Paired edits to an antibody Fv designed against a cupin protein

The target is an (S)-ureidoglycine aminohydrolase cupin domain-containing protein.

Target sequence: MTTPNFLSVDTDSVEPEAGAPAPDRLISGDPKFRTWNVEERDGGLYAGIWESTPGKWRIVYDEWEFCHILSGVSVISEDGGEARTVRAGDSFVLRPGFKGSWEVLETTRKEYVIKL

Starting Fv, numbered sequentially along each chain: VH: EVQLLESGGGLVQPGGSLRLSCAASGFTFSSYGMSWVRQAPGKGLEWVSSISPGSVRIYYADSVKGRFTISRDNSKNTLYLQMNSLRAEDTAVYYCARHGYHEIVPLLGFDVWGQGTTVTVSS VL: QAVLTQPASLSASPGASASLTCTLRSGLSVGDFSIYWYQQKPGSPPQYLLRYESDSNKQQGSGVPSRFSGSKDASANAGILLISGLQSEDEADYYCMILRPNSYVFGGGTKLTVL

The two are predicted to dock like this:
Amino acid sequence: MTTPNFLSVDTDSVEPEAGAPAPDRLISGDPKFRTWNVEERDGGLYAGIWESTPGKWRIVYDEWEFCHILSGVSVISEDGGEARTVRAGDSFVLRPGFKGSWEVLETTRKEYVIKL
Amino acid sequence: EVQLLESGGGLVQPGGSLRLSCAASGFTFSSYGMSWVRQAPGKGLEWVSSISPGSVRIYYADSVKGRFTISRDNSKNTLYLQMNSLRAEDTAVYYCARHGYHEIVPLLGFDVWGQGTTVTVSS
Amino acid sequence: QAVLTQPASLSASPGASASLTCTLRSGLSVGDFSIYWYQQKPGSPPQYLLRYESDSNKQQGSGVPSRFSGSKDASANAGILLISGLQSEDEADYYCMILRPNSYVFGGGTKLTVL
Repeated sequence: MTTPNFLSVDTDSVEPEAGAPAPDRLISGDPKFRTWNVEERDGGLYAGIWESTPGKWRIVYDEWEFCHILSGVSVISEDGGEARTVRAGDSFVLRPGFKGSWEVLETTRKEYVIKL
Repeated sequence: EVQLLESGGGLVQPGGSLRLSCAASGFTFSSYGMSWVRQAPGKGLEWVSSISPGSVRIYYADSVKGRFTISRDNSKNTLYLQMNSLRAEDTAVYYCARHGYHEIVPLLGFDVWGQGTTVTVSS
Repeated sequence: QAVLTQPASLSASPGASASLTCTLRSGLSVGDFSIYWYQQKPGSPPQYLLRYESDSNKQQGSGVPSRFSGSKDASANAGILLISGLQSEDEADYYCMILRPNSYVFGGGTKLTVL
């Protein structure tokens, strides 16, 4: 056995991928993303850390995502439903079919697990 | 409206080199992962290489690893494939393909394809 | 053993339905994967049709008619592309594809002939 079965999820072991919302999804601001995608497994399973600077964009989820907020302040709004403010220490799930917006009020960093 | 246009194909001898280009238009190129997929005459589709939006994640099929280099220039909206040490089995139509958009996972499946450019490797 | 297996050919009549299968090799479970489907007509590039993971996690390609749909047969370990109301223009090669870590795997393709 040459590789241990323990994997730390952190920002030190991989280079971040830079990104931004697609222009047709941007609502306001100029948010910039950084993504440290640390784990990738068969069946579309991903785990890592994501960060965005302030801004607001439309989200349409075709996947399942667990989120744990590490820092910052964001507001997540569902079409026809509630807006929810999330902060460091908050955990939640976004399920396939979620439609709404993600607004970053203070630069937000989260851990995630995504299943496609 | 969304368009991918490949160029640079041609006839080349075994052991030779060729550089393919793919000009992208109608979308924010820097937001999308890109790939090359090829199809030998009369055969099925074979994935060749992928590159994430920021070029941080780059992958190659085992059949081309060490011989081909994928790259992109986001300021020119262009994807490239440098092909070295070409072999007869590299003869194919080479398609430029765009990955589906995702804020976090850059290399999903392919949602837009170019028209292809033909590479023929023969003596 | 090929990762994805598709029958080489299939024939069906105009107006009927065709069920195209994409079988995963042993050791992989179709329930775990999004199955991507592509259509390729002679002389043309492939075109994205749809992705199917589950009824609650799927995507139709832009401009693709609703008579194209995806499903899975867990007992056969297969993804399924269903084409209903077959038209002559549906005569094409059809490829399935799955994502693997650091790679993309296509099936061998099925040539659909519409009588």

All structures and outcomes here are computational predictions, and none has been tested experimentally.

1. The first mutant combines heavy-chain G54S and light-chain E53Q. The G54 backbone hydrogen-bonds to target E17, and E53 forms a salt bridge with target K115. The pair is expected to enhance affinity, and the mutant becomes the parent sequence. S54 keeps the backbone bond and adds a side-chain bond to target E17, while Q53 only grazes the target. The hydroxyl–carboxylate bond may outweigh the lost salt bridge, although neither edit is tested alone.

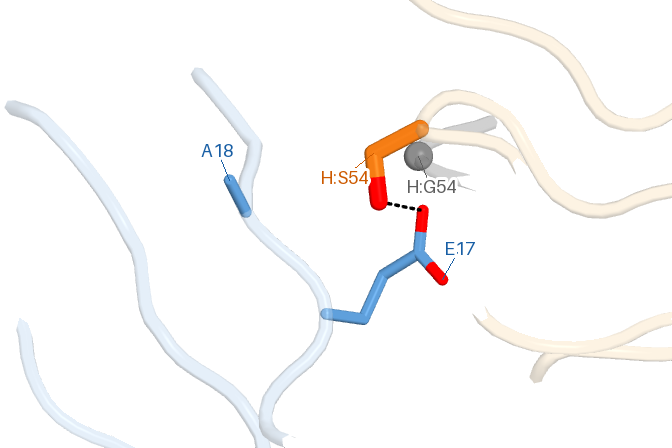
Heavy-chain G54S, with the old residue in gray, the new side chain in orange and target E17 and A18 in blue. Only one of the repeated predictions is pictured each time, with dashes for its possible hydrogen bonds; the text follows the consensus of the predictions, so the two can differ.

2. Heavy-chain S52W and E103S replace a serine hydrogen-bonded to target E17 and a glutamate that pairs with target R25 and lies against F33. This mutant is expected to be a weaker binder and is dropped. W52 meets target E17 without a hydrogen bond, and the short S103 hardly reaches the target. Either loss could be responsible.

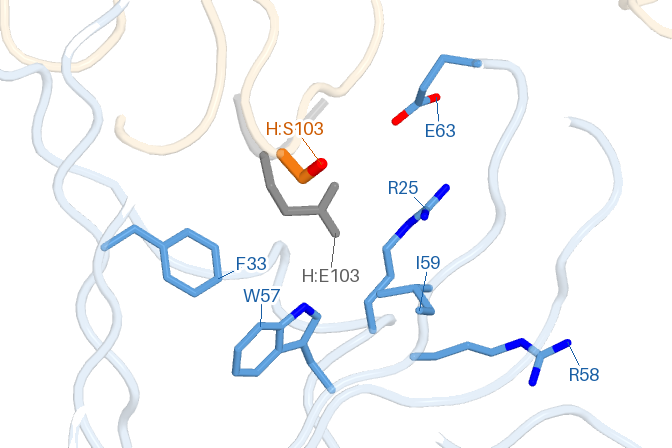
Heavy-chain E103S with target R25, F33 and W57.

3. Heavy-chain E103Q and light-chain D32N turn acids into amides. E103 contacts target R25 and F33, and the D32 backbone bonds to target K115. Affinity is expected to fall, so the parent sequence stays. Q103 trades the salt bridge for a hydrogen bond to target W57, and N32 keeps its backbone bond. Removing negative charge near basic target residues may be the cost.

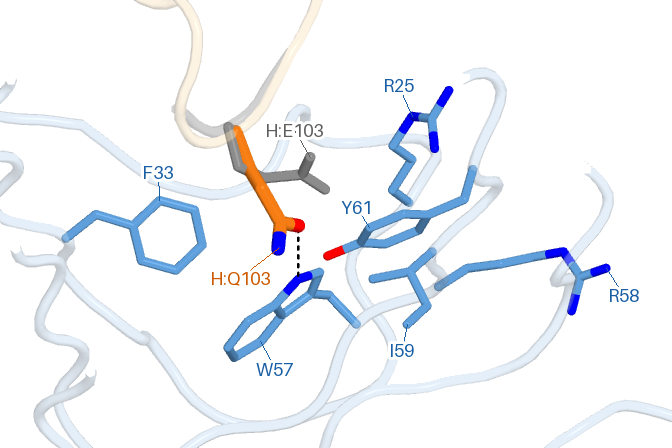
Heavy-chain E103Q beside target R25, F33 and W57.

4. Heavy-chain S52T alters the serine bonded to target E17, and light-chain P101T replaces a proline resting against target E40, R41 and D42. Expected to be a stronger binder, this mutant becomes the parent sequence. T52 retains the hydrogen bond and adds packing, while T101 hydrogen-bonds to the backbone and side chain of target D42. These small hydroxyl residues appear to suit the acidic surface. The gain comes despite loss of the salt bridge between heavy-chain E103 and target R25.

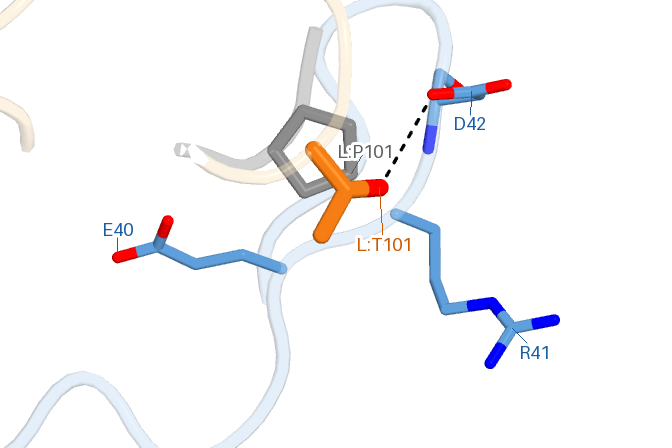
Light-chain P101T with target E40, R41 and D42.

5. Heavy-chain H102N and V105P change a histidine that bonds to and lies against target E63, and a valine touching target Y46 and I114. The edits are expected to reduce affinity and are not kept. N102 preserves the hydrogen bond without the packing, and P105 contacts target E17 and T35 instead. Poorer coverage of hydrophobic surface is a plausible cause.

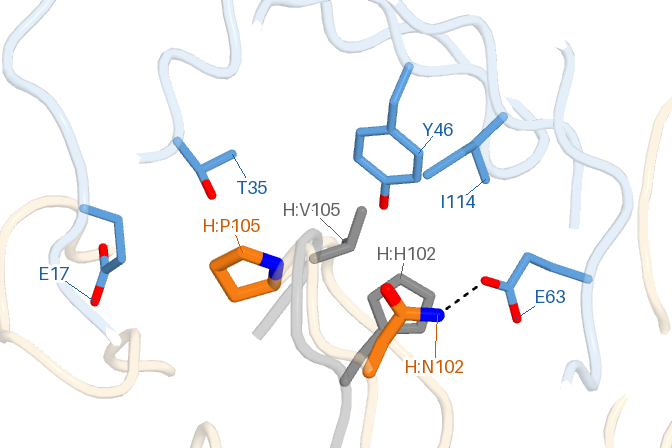
Heavy-chain V105P and H102N with target E17, T35, Y46, E63 and I114.

6. Light-chain S56G and T101R affect a serine that skims target P96 and the threonine bonded to target D42. A weaker binder is expected, and the parent sequence stands. G56 remains peripheral, and R101 keeps only its backbone bond. Light-chain R51 also loses its bond to target D62. Despite its complementary charge, arginine probably cannot reproduce the short-range bonding of threonine.

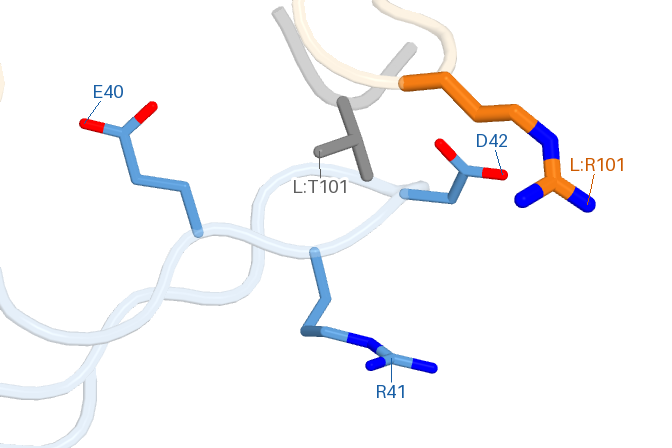
Light-chain T101R beside target E40, R41 and D42.

7. This mutant carries heavy-chain Y32V and E103W. Y32 lightly brushes target A22, and E103 lies against target F33. Affinity is expected to be about unchanged, and the parent sequence is retained. V32 makes no lasting contact, whereas W103 nestles among target F33, W50, W57, I59, Y61 and W102. This largely aromatic pocket seems to accommodate an indole, but the contacts do not explain why no gain follows.

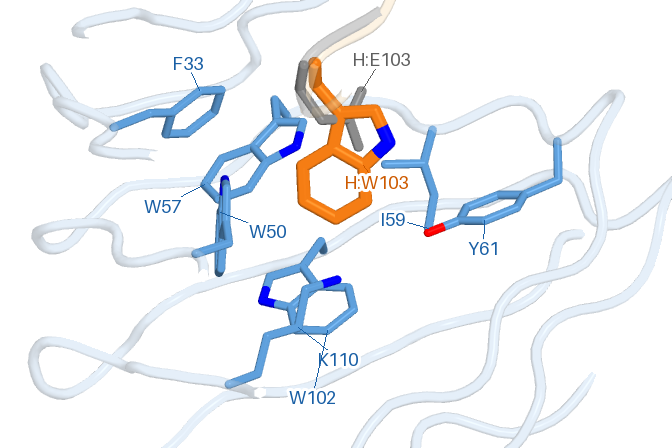
Heavy-chain E103W among target F33, W50, W57, I59, Y61 and W102.

8. Heavy-chain S54L replaces the serine whose backbone and hydroxyl bond to target E17, and light-chain Y36W changes a marginal contact with target L116. The pair is expected to reduce affinity and is discarded. L54 keeps the backbone bond and touches target A18, while W36 stays marginal. Heavy-chain P53 and R57 also lose contacts. The missing hydroxyl is a likely contributor, consistent with mutant 1.

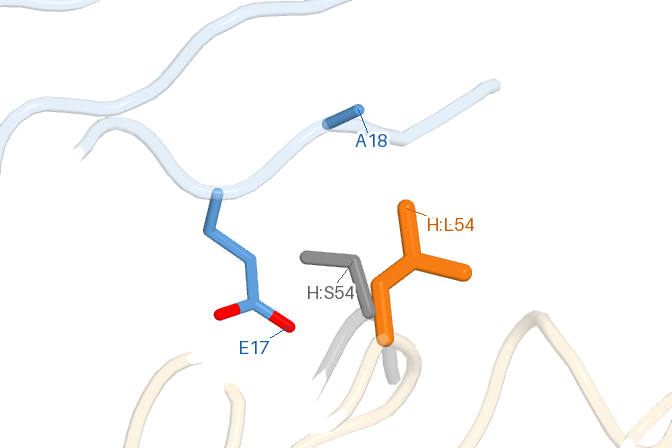
Heavy-chain S54L with target E17 and A18.

9. Light-chain F33L and R51S replace a ring lying over target D42 and G43 and a framework arginine bonded to the target D62 backbone. The mutant is expected to be a weaker binder and is set aside. L33 reaches only target G43, and S51 has no stable contact. Both side chains may be too small, and contacts gained in the heavy chain apparently do not compensate.

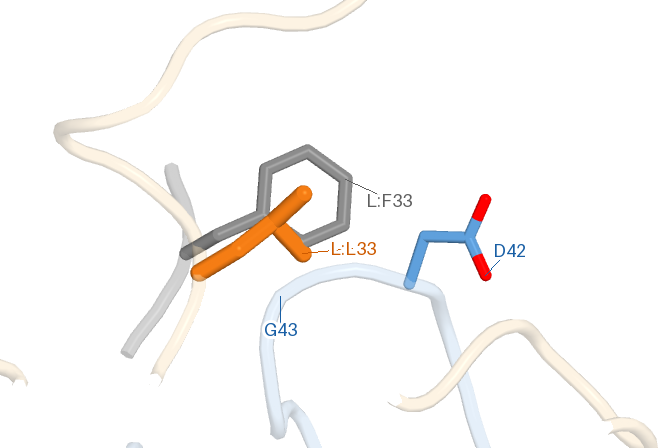
Light-chain F33L beside target D42 and G43.

10. Heavy-chain I104N accompanies light-chain Y36I. I104 sits against target W50, Y112 and I114, while Y36 just reaches target L116. These edits are expected to reduce affinity greatly, and neither is kept. N104 merely grazes target T35 and W50, and I36 has no persistent contact. Placing a polar amide at a hydrophobic patch is the likelier cause, though the light-chain edit may contribute.

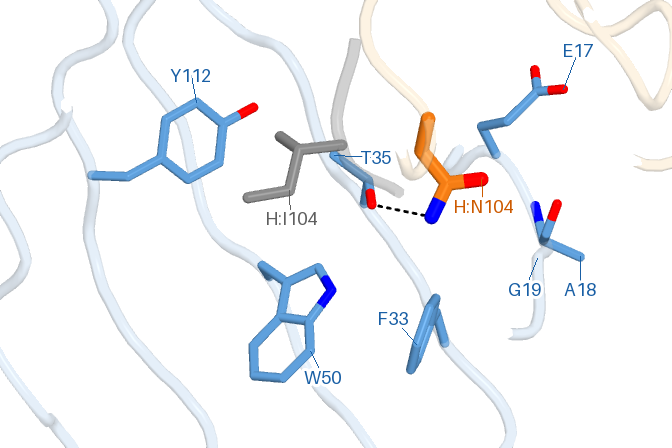
Heavy-chain I104N with target T35, W50 and Y112.

11. Light-chain D32G and N57D alter an aspartate whose backbone bonds to target K115 and an asparagine touching target P96. Lower affinity is expected, leaving the parent sequence in place. Both contacts survive, so they do not explain the result, although heavy-chain P53 loses touch with target E17. Glycine may loosen its loop, or D57 may be repelled by nearby target D62 and E63.

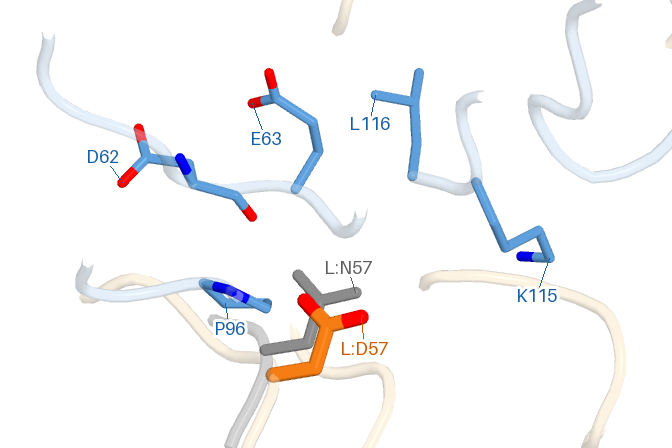
Light-chain N57D with target D62, E63, P96 and K115.

12. Heavy-chain V56A is paired with light-chain N57D. V56 spans target E15, P16 and E17, and N57 touches target P96. The mutant is expected to be a weaker binder and is not carried forward. A56 reaches only target E17, while D57 keeps its contact. Reduced packing may matter, but the edit shared with mutant 11 also casts suspicion on the added charge.

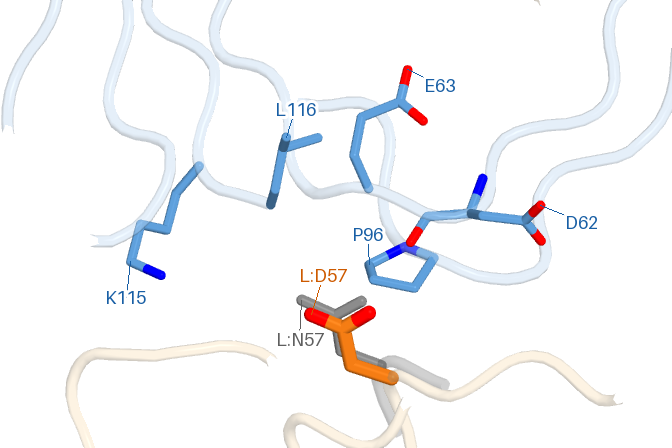
Light-chain N57D beside target D62, E63 and P96.

13. Heavy-chain T28S and P106Y change a threonine touching target P23 and a proline with no consistent target contact. Together they are expected to enhance affinity, and both enter the parent sequence. S28 keeps its contact, and Y106 now lies against target E17. Heavy-chain R57 exchanges its bonds to the target backbone for a salt bridge with target E40. The tyrosine's added surface may explain the gain, but the other changes could share in it.

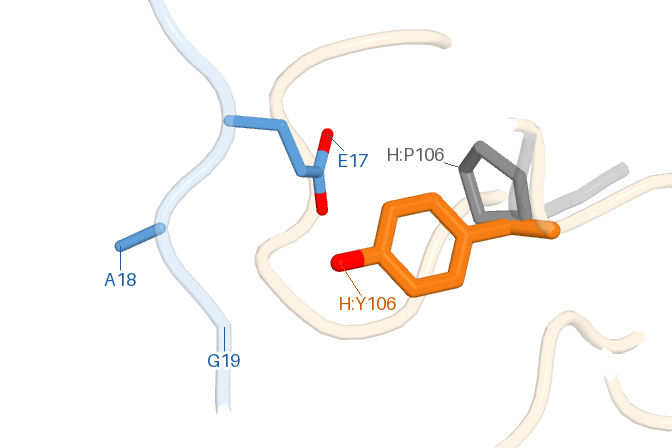
Heavy-chain P106Y with target E17, A18 and G19.

14. Heavy-chain V56I and I104G modify the valine spanning target E15 to E17 and the isoleucine against target W50, Y112 and I114. Affinity is expected to drop, so the parent sequence is unchanged. I56 misses target P16, and G104 only brushes target T35. As in mutant 10, loss of the isoleucine's hydrophobic contacts is the probable cause.

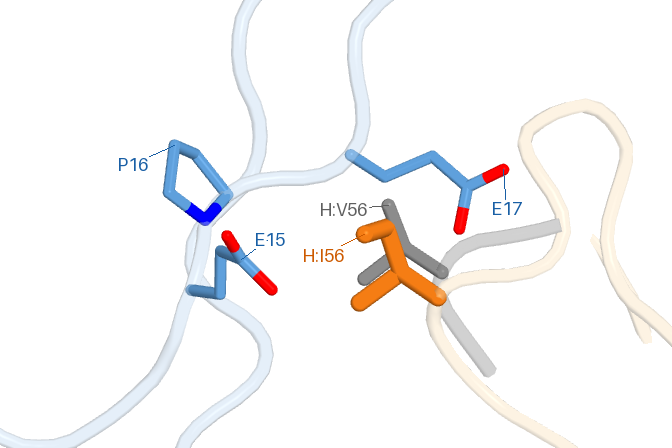
Heavy-chain V56I beside target E15, P16 and E17.

15. Heavy-chain Y106N and light-chain L99I replace the tyrosine against target E17 and a leucine bonded backbone to backbone with target G43. This mutant is expected to be a weaker binder and is dropped. N106 scarcely reaches target E17, whereas I99 preserves the backbone bond. This suggests that the ring is useful, although an effect of the branched isoleucine cannot be excluded.

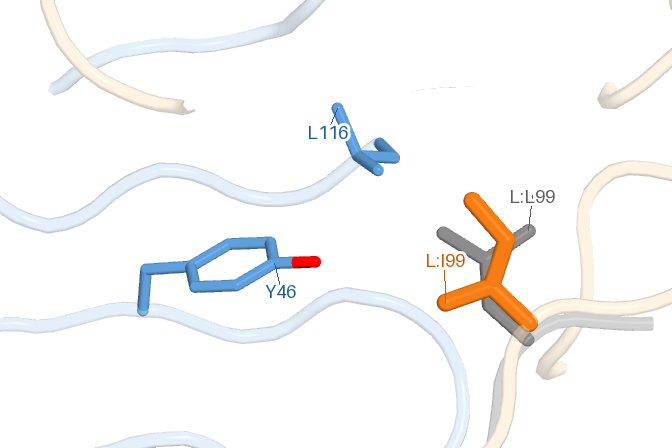
Light-chain L99I with target Y46 and L116.

Mutant 13 is the best design overall, carrying heavy-chain T28S, S52T, G54S and P106Y with light-chain E53Q and P101T. It is expected to be a much stronger binder than the starting Fv, and its interface is predicted with confidence.

Final sequence: VH: EVQLLESGGGLVQPGGSLRLSCAASGFSFSSYGMSWVRQAPGKGLEWVSSITPSSVRIYYADSVKGRFTISRDNSKNTLYLQMNSLRAEDTAVYYCARHGYHEIVYLLGFDVWGQGTTVTVSS VL: QAVLTQPASLSASPGASASLTCTLRSGLSVGDFSIYWYQQKPGSPPQYLLRYQSDSNKQQGSGVPSRFSGSKDASANAGILLISGLQSEDEADYYCMILRTNSYVFGGGTKLTVL

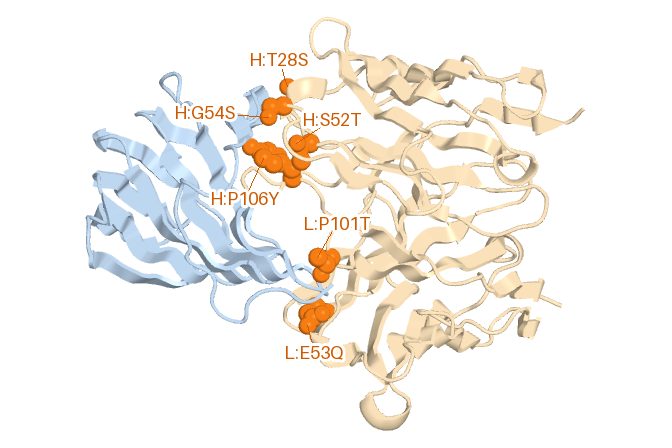
The final complex, with the target in pale blue, the binder in pale orange and side chains that differ from the start as orange spheres.

For this target, the predictions favor a hydrophobic anchor together with small hydrogen-bond donors facing acidic residues. Heavy-chain I104 and V105 supply the anchor against target Y46, W50, Y112 and I114. Heavy-chain T52 and S54 offer hydroxyls to target E17, which also meets the ring of heavy-chain Y106. Target D42 is held by the hydroxyl of light-chain T101, the charge of light-chain R100 and the ring of light-chain F33. Heavy-chain V56 and H102 and light-chain R51 appear worth keeping, and heavy-chain position 103 seems to accept glutamate or tryptophan more readily than serine or glutamine. Because edits come in pairs, each preference is an inference. The predictions disfavor replacing these hydroxyl residues with bulky ones, placing an acid at light-chain position 57 and, most of all, losing the hydrophobic side chain at heavy-chain position 104.